Researcher: The target is a YCII-related domain-containing protein from Pseudomonadota.

Target sequence: MFVVSMAMTGQMDKAKAHMAGHNAWVKQGVDDGVFVLVGNLKPGPGGCLFAVNVDREALDARIATDPFVSEGIVAVEVTETVIHTADKNLQFLEGK

Starting antibody Fv, numbered sequentially along each chain: VH: QVQLKQSGPGLVQPSQSLSITCTVSGFSLSLAYIHWVRQSPGKGLEWLGVIYIDGSTRYNTPFTSRLSINKDNSKSQVFFKMNSLQSNDTAIYYCARPNHDGSKGMSYWGQGTLVTVSA VL: DILLTQSPVILSVSPGERVSFSCRASQSVGSNLHWYQQRTNGSPRLLIKYAKTLVDGIPSRFSGSGSGTDFTLSINSVESEDIADYYCQQVNQKPRTFGAGTKLELK

Folding the sequences together gives this model.
Amino acid sequence: MFVVSMAMTGQMDKAKAHMAGHNAWVKQGVDDGVFVLVGNLKPGPGGCLFAVNVDREALDARIATDPFVSEGIVAVEVTETVIHTADKNLQFLEGK
Amino acid sequence: QVQLKQSGPGLVQPSQSLSITCTVSGFSLSLAYIHWVRQSPGKGLEWLGVIYIDGSTRYNTPFTSRLSINKDNSKSQVFFKMNSLQSNDTAIYYCARPNHDGSKGMSYWGQGTLVTVSA
Amino acid sequence: DILLTQSPVILSVSPGERVSFSCRASQSVGSNLHWYQQRTNGSPRLLIKYAKTLVDGIPSRFSGSGSGTDFTLSINSVESEDIADYYCQQVNQKPRTFGAGTKLELK
């Protein structure tokens, strides 16, 4: 599993212009079974994505297609983890 | 068009450090991950490491203690540094970029930097 | 680490002949095997990805086959420009490893 942090760089006009493309990108990742959780950073502004079923290079290639990344609207940090223990409703994440 | 151009010294004294700069063009370095590979007479082609889009790295185990890869996205430059060189580190050093298709095949290579470690 | 054994070390053939390069992995790599060409004084050039898929711009006389542990690169009619070293690479697990190469030369 990868935890992807997307902190806003302060380019709010660009963010407004690219919001629809970013939202479509997020939806595609969810539909592809890659993004299992999508949330907002606290404190914000920015997003957080939890990715499975990919290796790091496939993840980087996918992230590079996000308009928020390619336009410099967010700064990306990636943390790798393996899920050791999950709640009973999330057991499909164990070992991911 | 995608290009990777390498610079750096050819002759290095034993126990010294090697520094190579890979300057990229035709793509944004902030959107790419870059691998380093060397080729020596004794061991052939060896994968050394990778720098990811966020600047984090992974190194091949034998090199972990002496290899450092960094980048500057604004300058489109990747910096390769290896410490404590010995004669068996004599090799051609390459930076390389994979395809966008997720195949992990290295479609784009620098021209190589020949590094000779004097006896 | 996954060991890739390439054979033979040297292939000597006449122009127009068919040639095959062997690569054997110490454990299964599925189809996660690539082939590269390297001409004298050149950088490696990706020829075949995923054992069988010809890279755009590579002549159709090149082909790849195999899966698991046994892989073959073939040239159906060797040309003088094909004089090079040929390497296999596995990308199934880290560290990514290469074979020691096979040198193709013309008689």
């Amino acid at each position: 599993m990868f935890v992807v942090s997307m902190a806003m760089t302060g380019q709010m006009d660009k963010a407004k212009a690219h919001m629809a493309g970013h939202n479509a990108w997020v939806k595609q990742g969810v539909d592809d079974g890659v993004f299992v959780l999508v949330g907002n950073l606290k404190p914000g502004p920015g997003g957080c994505l939890f990715a499975v079923n990919v290796d790091r290079e496939a993840l980087d290639a996918r992230i590079a297609t996000d308009p928020f990344v390619s336009e410099g609207i967010v700064a990306v940090e990636v943390t790798e983890t393996v899920i050791h223990t999950a709640d009973k409703n999330l057991q499909f994440l164990e070992g991911k | 068009q995608v290009q990777l151009k390498q610079s750096g010294p050819g002759l290095v004294q034993p126990s010294q450090s090697l520094s190579i700069t890979c300057t990229v063009s035709g793509f944004s370095l902030s959107l790419a991950y870059i691998h380093w590979v060397r080729q020596s007479p004794g061991k052939g082609l060896e994968w050394l490491g990778v720098i990811y889009i966020d600047g984090s790295t992974r190194y091949n185990t034998p090199f972990t203690s002496r290899l450092s890869i960094n980048k500057d996205n604004s300058k489109s430059q990747v910096f390769f540094k290896m410490n404590s060189l010995q004669s068996n580190d004599t090799a051609i050093y390459y930076c390389a970029r994979p395809n966008h298709d997720g195949s992990k095949g290295m479609s784009y290579w620098g021209q190589g930097t020949l590094v000779t470690v004097s006896a | 680490d996954i060991l890739l054994t390439q054979s033979p070390v040297i292939l000597s053939v006449s122009p127009g002949e068919r040639v095959s390069f062997s690569c054997r992995a110490s454990q299964s790599v599925g189809s996660n095997l690539h082939w590269y060409q390297q001409r004298t004084n050149g950088s490696p050039r990706l020829l075949i990805k995923y054992a069988k898929t010809l890279v755009d711009g590579i002549p159709s006389r090149f082909s790849g086959s195999g899966s698991g542990t046994d892989f073959t690169l073939s040239i159906n009619s060797v040309e003088s420009e094909d004089i090079a070293d040929y390497y296999c690479q596995q990308v199934n697990q880290k560290p990514r490893t290469f074979g020691a190469g096979t040198k193709l030369e013309l008689k």

Modeller: All structures and binding changes here are computed predictions, not laboratory measurements.

Researcher: What happens with phenylalanine in place of heavy Ile53?

Modeller: Predicted binding is much weaker. Ile53 packs against target Asp60 and Ile63, and its backbone hydrogen-bonds to Asp60. The variant has no reliable pose, but the ring may be too bulky there.

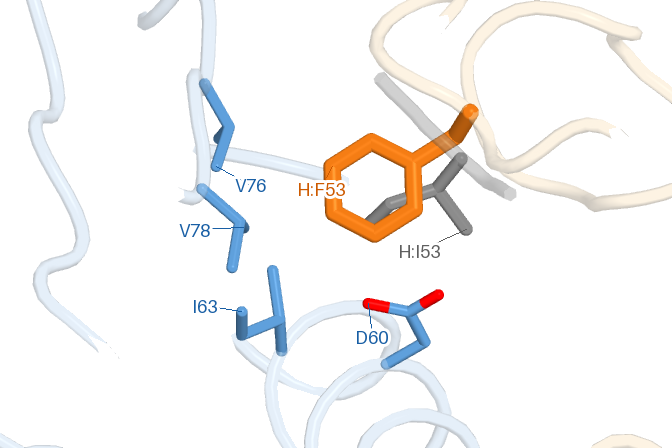
Phenylalanine in place of heavy Ile53 near target Asp60 and Ile63, with the old side chain gray, the new orange and target residues blue. Here and below, any dashes link polar atoms that lie close in one sampled model; the text follows the consensus of the predictions, so the two can differ.

Researcher: And phenylalanine in place of heavy Leu31, valine in place of heavy Ile53 and lysine in place of light Arg96?

Modeller: Predicted binding weakens sharply, leaving the placement uncertain. Leu31 normally rests on target Ala64, Val69 and Ser70, while Arg96 forms a salt bridge with target Glu57. Lysine keeps that charge, but I can't separate the three edits.

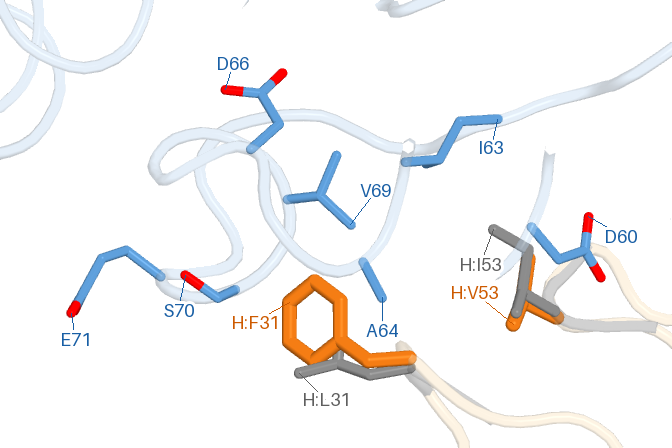
Heavy Phe31 and Val53, overlaid on the earlier pose, near target Asp60, Ile63, Ala64 and Val69.

Researcher: What about alanine in place of heavy Ser56, isoleucine in place of heavy Pro98 and leucine in place of heavy Lys104?

Modeller: Much weaker predicted binding, with no dependable pose. The new nonpolar side chains cannot reproduce Ser56's hydrogen bond to target Arg56 or Lys104's salt bridge to target Asp55. Pro98 only grazes target Glu57, though it may shape its loop.

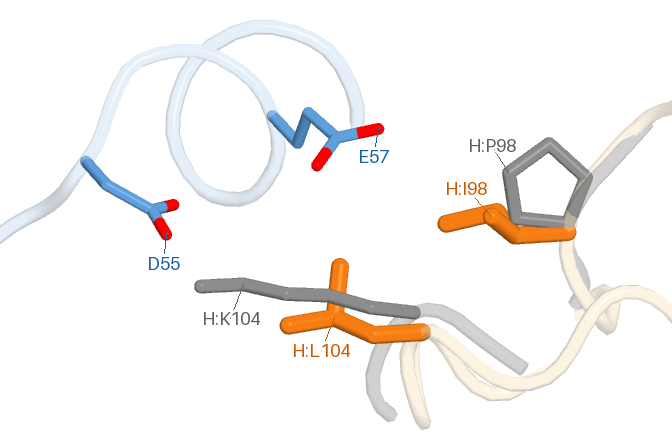
Heavy Leu104 and Ile98, overlaid on the earlier pose, near target Asp55 and Glu57.

Researcher: Tyrosine in place of heavy Asp54?

Modeller: Predicted binding is far weaker. Asp54 makes a salt bridge with target Arg56, packs against target Glu77 and hydrogen-bonds to the backbone of target Val78. No convincing pose emerges, perhaps because tyrosine lacks the charge.

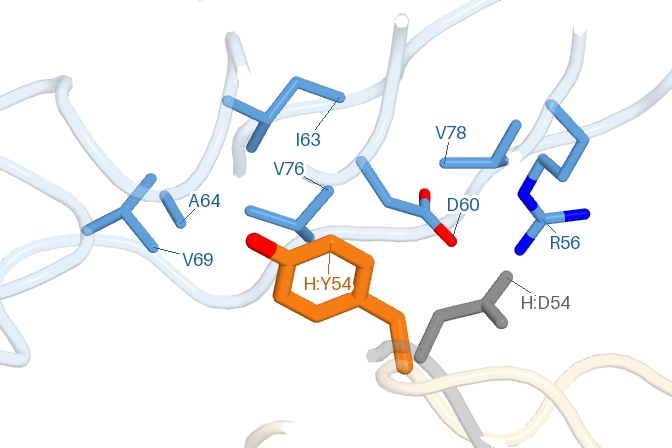
Heavy Tyr54 with target Arg56, Val76 and Val78.

Researcher: Suppose we put arginine in place of heavy Leu31, arginine in place of heavy His35 and aspartate in place of heavy Ser56.

Modeller: The variant is predicted to bind much more weakly and cannot be placed reliably. His35 ordinarily hydrogen-bonds to target Glu57. Arginine could complement that acid, but may not fit, and either other edit could also be responsible.

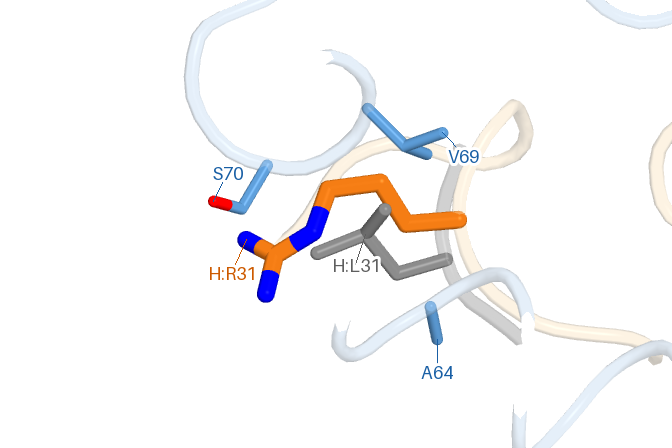
Heavy Arg31 with target Ala64, Val69 and Ser70.

Researcher: How does arginine in place of heavy Ile53 fare?

Modeller: Predicted binding is again much weaker, without a trustworthy pose. Despite target Asp60's opposite charge, this spot beside target Ile63 seems to prefer isoleucine's compact, nonpolar shape.

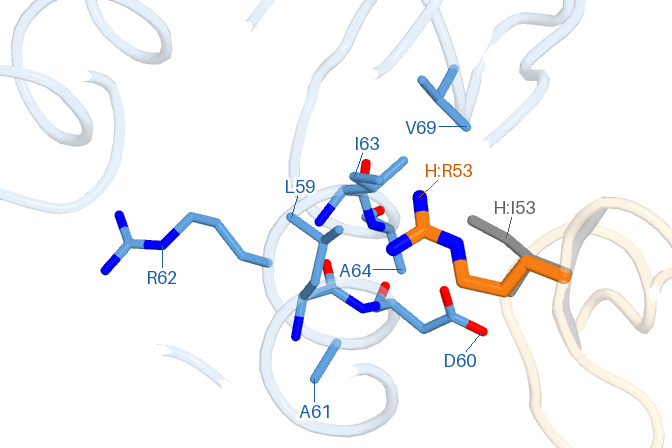
Heavy Arg53, overlaid on the earlier pose, near target Asp60 and Ile63.

Researcher: Take alanine in place of heavy Asp54, tyrosine in place of heavy Ser56 and glycine in place of light Arg96.

Modeller: Together they weaken predicted binding greatly. The pose is unresolved, but removing the salt-bridge partners of both target Arg56 and Glu57 is a plausible cause.

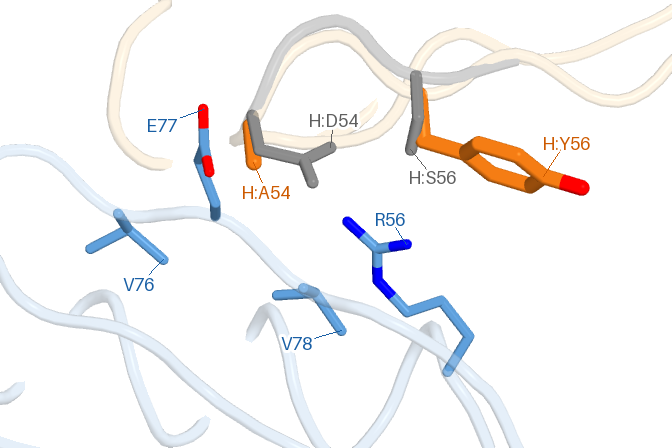
Heavy Ala54 and Tyr56, overlaid on the earlier pose, near target Arg56, Glu77 and Val78.

Researcher: And asparagine in place of heavy Tyr33, tryptophan in place of heavy Ser56 and lysine in place of heavy Pro98?

Modeller: Predicted binding is far weaker. Asn33 keeps tyrosine's packing against target Glu57 and Asp60 and adds hydrogen bonds to both. Lys98 leans on Glu57, while Trp56 only brushes target Arg56. But the antibody shifts: heavy Tyr52 and Ile53 lose their respective packing and backbone bond with Asp60, and light Arg96 loses its salt bridge. Those losses apparently outweigh the gains.

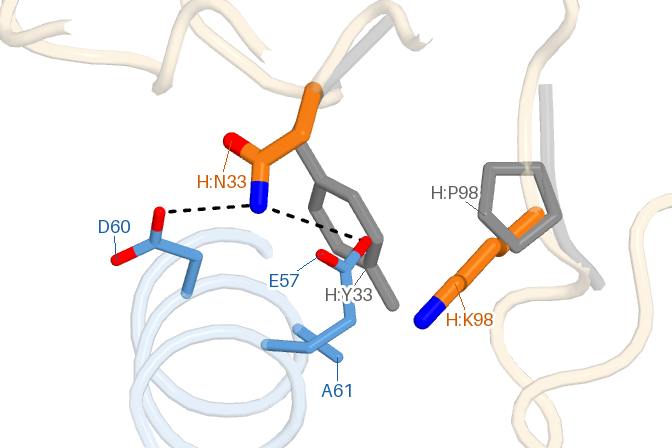
Heavy Asn33 and Lys98 with target Glu57, Asp60 and Ala61.

Researcher: What does aspartate in place of heavy Leu31 do?

Modeller: It makes predicted binding much weaker, with no settled pose. Leucine's patch, target Ala64, Val69 and Ser70, is largely nonpolar and probably offers little compensation for burying a charge.

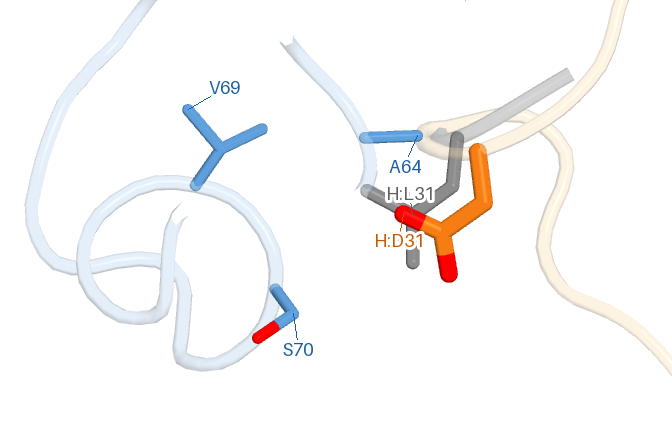
Heavy Asp31, overlaid on the earlier pose, near target Ala64, Val69 and Ser70.

Researcher: Consider isoleucine in place of heavy Tyr52, valine in place of heavy Ile53 and methionine in place of light Arg96.

Modeller: Predicted binding weakens severely, and the pose is uncertain. Tyr52's ring normally lies against target Arg56 and Asp60. Reduced packing there or the missing charge opposite target Glu57 could each contribute.

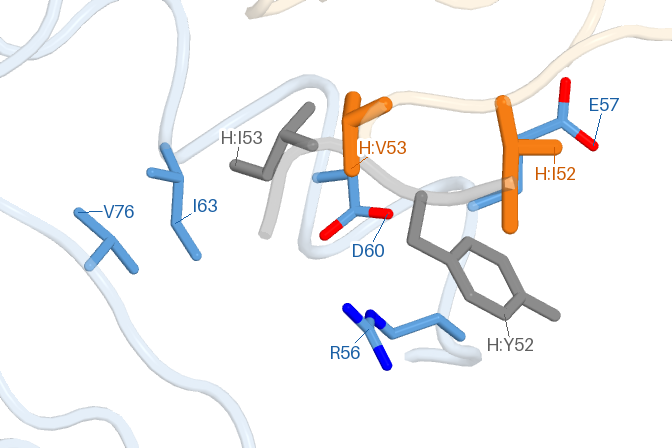
Heavy Val53 and Ile52 with target Arg56, Asp60 and Ile63.

Researcher: How about aspartate in place of heavy Leu31, asparagine in place of heavy Asp54 and glycine in place of heavy Ser103?

Modeller: Far weaker predicted binding, with no clear placement. Asp31 alone already causes a large loss, so this says little about neutralizing Asp54 or changing Ser103, which has no consistent target contact.

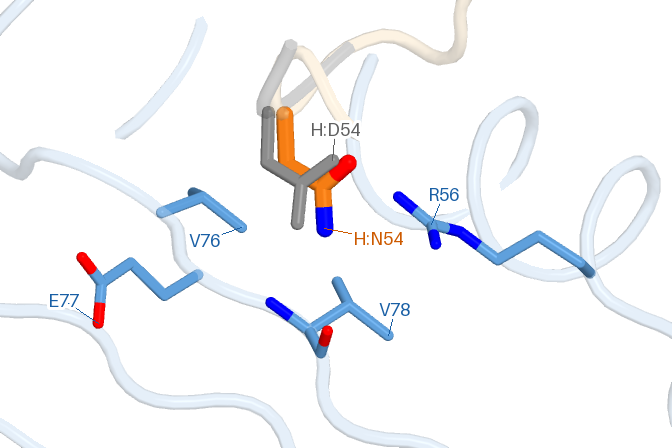
Heavy Asn54, overlaid on the earlier pose, near target Arg56, Glu77 and Val78.

Researcher: And alanine in place of heavy Asp54 by itself?

Modeller: Predicted binding is much weaker, and no firm pose appears. Small and large replacements both cost dearly, suggesting that the carboxylate facing target Arg56 matters. The starting design remains the running best.

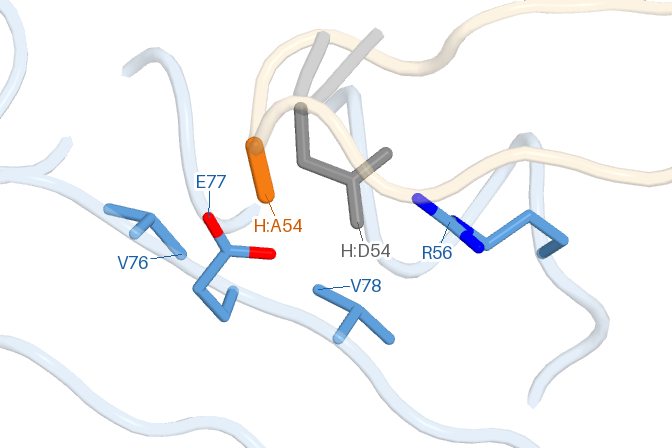
Heavy Ala54 with target Arg56, Glu77 and Val78.

Researcher: What about arginine in place of heavy Tyr52?

Modeller: Predicted binding is stronger, making this the running best. Arg52 gives up tyrosine's packing on target Arg56 and Asp60 and finds no stable partner. In the shifted pose, heavy Tyr33 hydrogen-bonds to Asp60 and heavy His100 packs against target Ala61 and Ala64. Heavy Leu31 leaves Ala64, and heavy Ile53 loses its backbone bond and its contact with target Ile63. Any benefit seems indirect; the contacts don't clearly explain it.

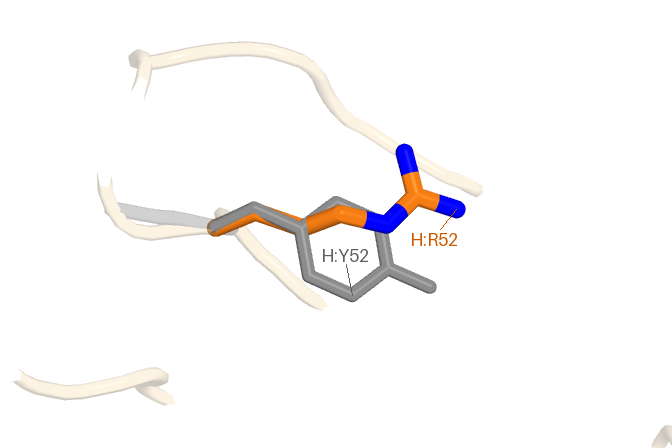
Heavy Arg52, with the old binder overlaid on the new pose and no target residue close enough to draw.

Researcher: Keeping Arg52, what about lysine in place of heavy Ser56?

Modeller: Predicted binding is essentially unchanged. In this pose neither serine nor lysine consistently reaches the target, so the edit isn't kept.

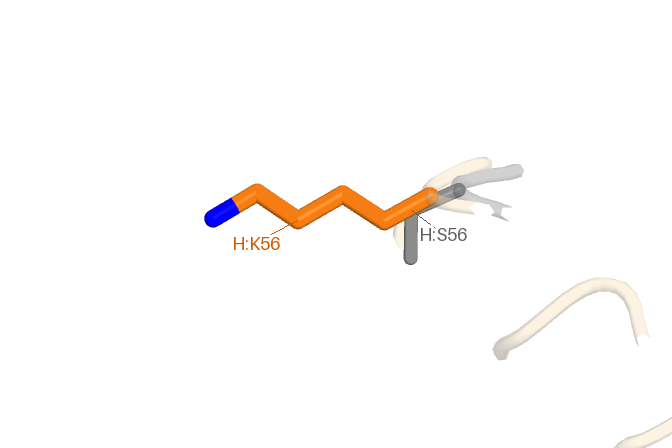
Heavy Lys56, with no target residue close enough to draw.

Researcher: And isoleucine in place of heavy Tyr33, tyrosine in place of heavy Arg52 and lysine in place of heavy Ser56?

Modeller: Predicted binding strengthens, and all three edits carry into the new running best. Ile33 packs against target Glu57 and Asp60 without tyrosine's hydrogen bond, and Tyr52 again meets target Arg56 and Asp60. As the pose shifts, heavy Leu31 and Ile53 recover their lost contacts, while heavy His100 leaves target Ala64. Lys56 now forms a salt bridge with target Glu77 and hydrogen-bonds to the backbone of target Val78. Its value may depend on the pose, but no single edit can take the credit.

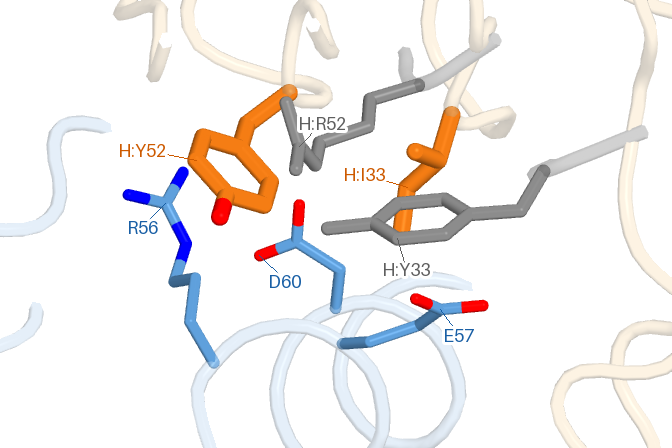
Heavy Ile33 and Tyr52 with target Arg56, Glu57 and Asp60.

Researcher: From there, phenylalanine in place of heavy Leu31, arginine in place of heavy Ile33 and asparagine in place of heavy Pro98?

Modeller: Predicted binding becomes much weaker. Arg33 gains a salt bridge with target Glu57 and a hydrogen bond to its backbone, and light Lys94 also pairs with Glu57. However, Arg33 no longer packs on target Asp60, Phe31 misses target Val69, and Asn98 makes no lasting contact. Extra charge pairs apparently don't replace the lost fit.

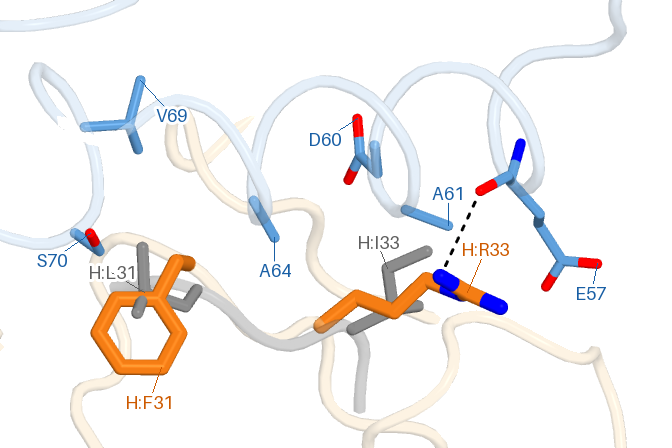
Heavy Phe31 and Arg33 with target Glu57, Asp60, Ala64 and Val69.

Researcher: Which design is best overall?

Modeller: The one with isoleucine in place of heavy Tyr33 and lysine in place of heavy Ser56. Its predicted binding is much stronger than the starting design's, and its modelled interface is confident.

Its sequence: VH: QVQLKQSGPGLVQPSQSLSITCTVSGFSLSLAIIHWVRQSPGKGLEWLGVIYIDGKTRYNTPFTSRLSINKDNSKSQVFFKMNSLQSNDTAIYYCARPNHDGSKGMSYWGQGTLVTVSA VL: DILLTQSPVILSVSPGERVSFSCRASQSVGSNLHWYQQRTNGSPRLLIKYAKTLVDGIPSRFSGSGSGTDFTLSINSVESEDIADYYCQQVNQKPRTFGAGTKLELK

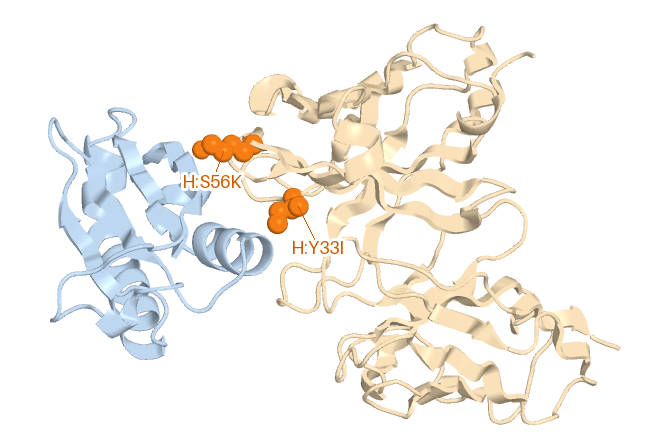
The final complex, with the target pale blue, the binder pale orange and side chains differing from the start as orange spheres.

Researcher: What does this target want from a binder?

Modeller: The predictions favor close packing along its helices: heavy Leu31 on target Ala64, Val69 and Ser70, heavy Ile53 on target Asp60 and Ile63, and heavy Ile33 with Tyr52 around target Arg56, Glu57 and Asp60.

They also favor well-placed polar partners: acidic heavy Asp54 for target Arg56, basic heavy Lys56 for target Glu77, and hydrogen bonds from both to the target strand at Val78. Heavy Lys104 pairs with target Asp55, and light Arg96 and heavy His35 with target Glu57, though these three are never changed alone.

They argue against replacing heavy Asp54, putting an acid at heavy position 31, enlarging heavy Ile53, or adding polar contacts at the expense of existing packing.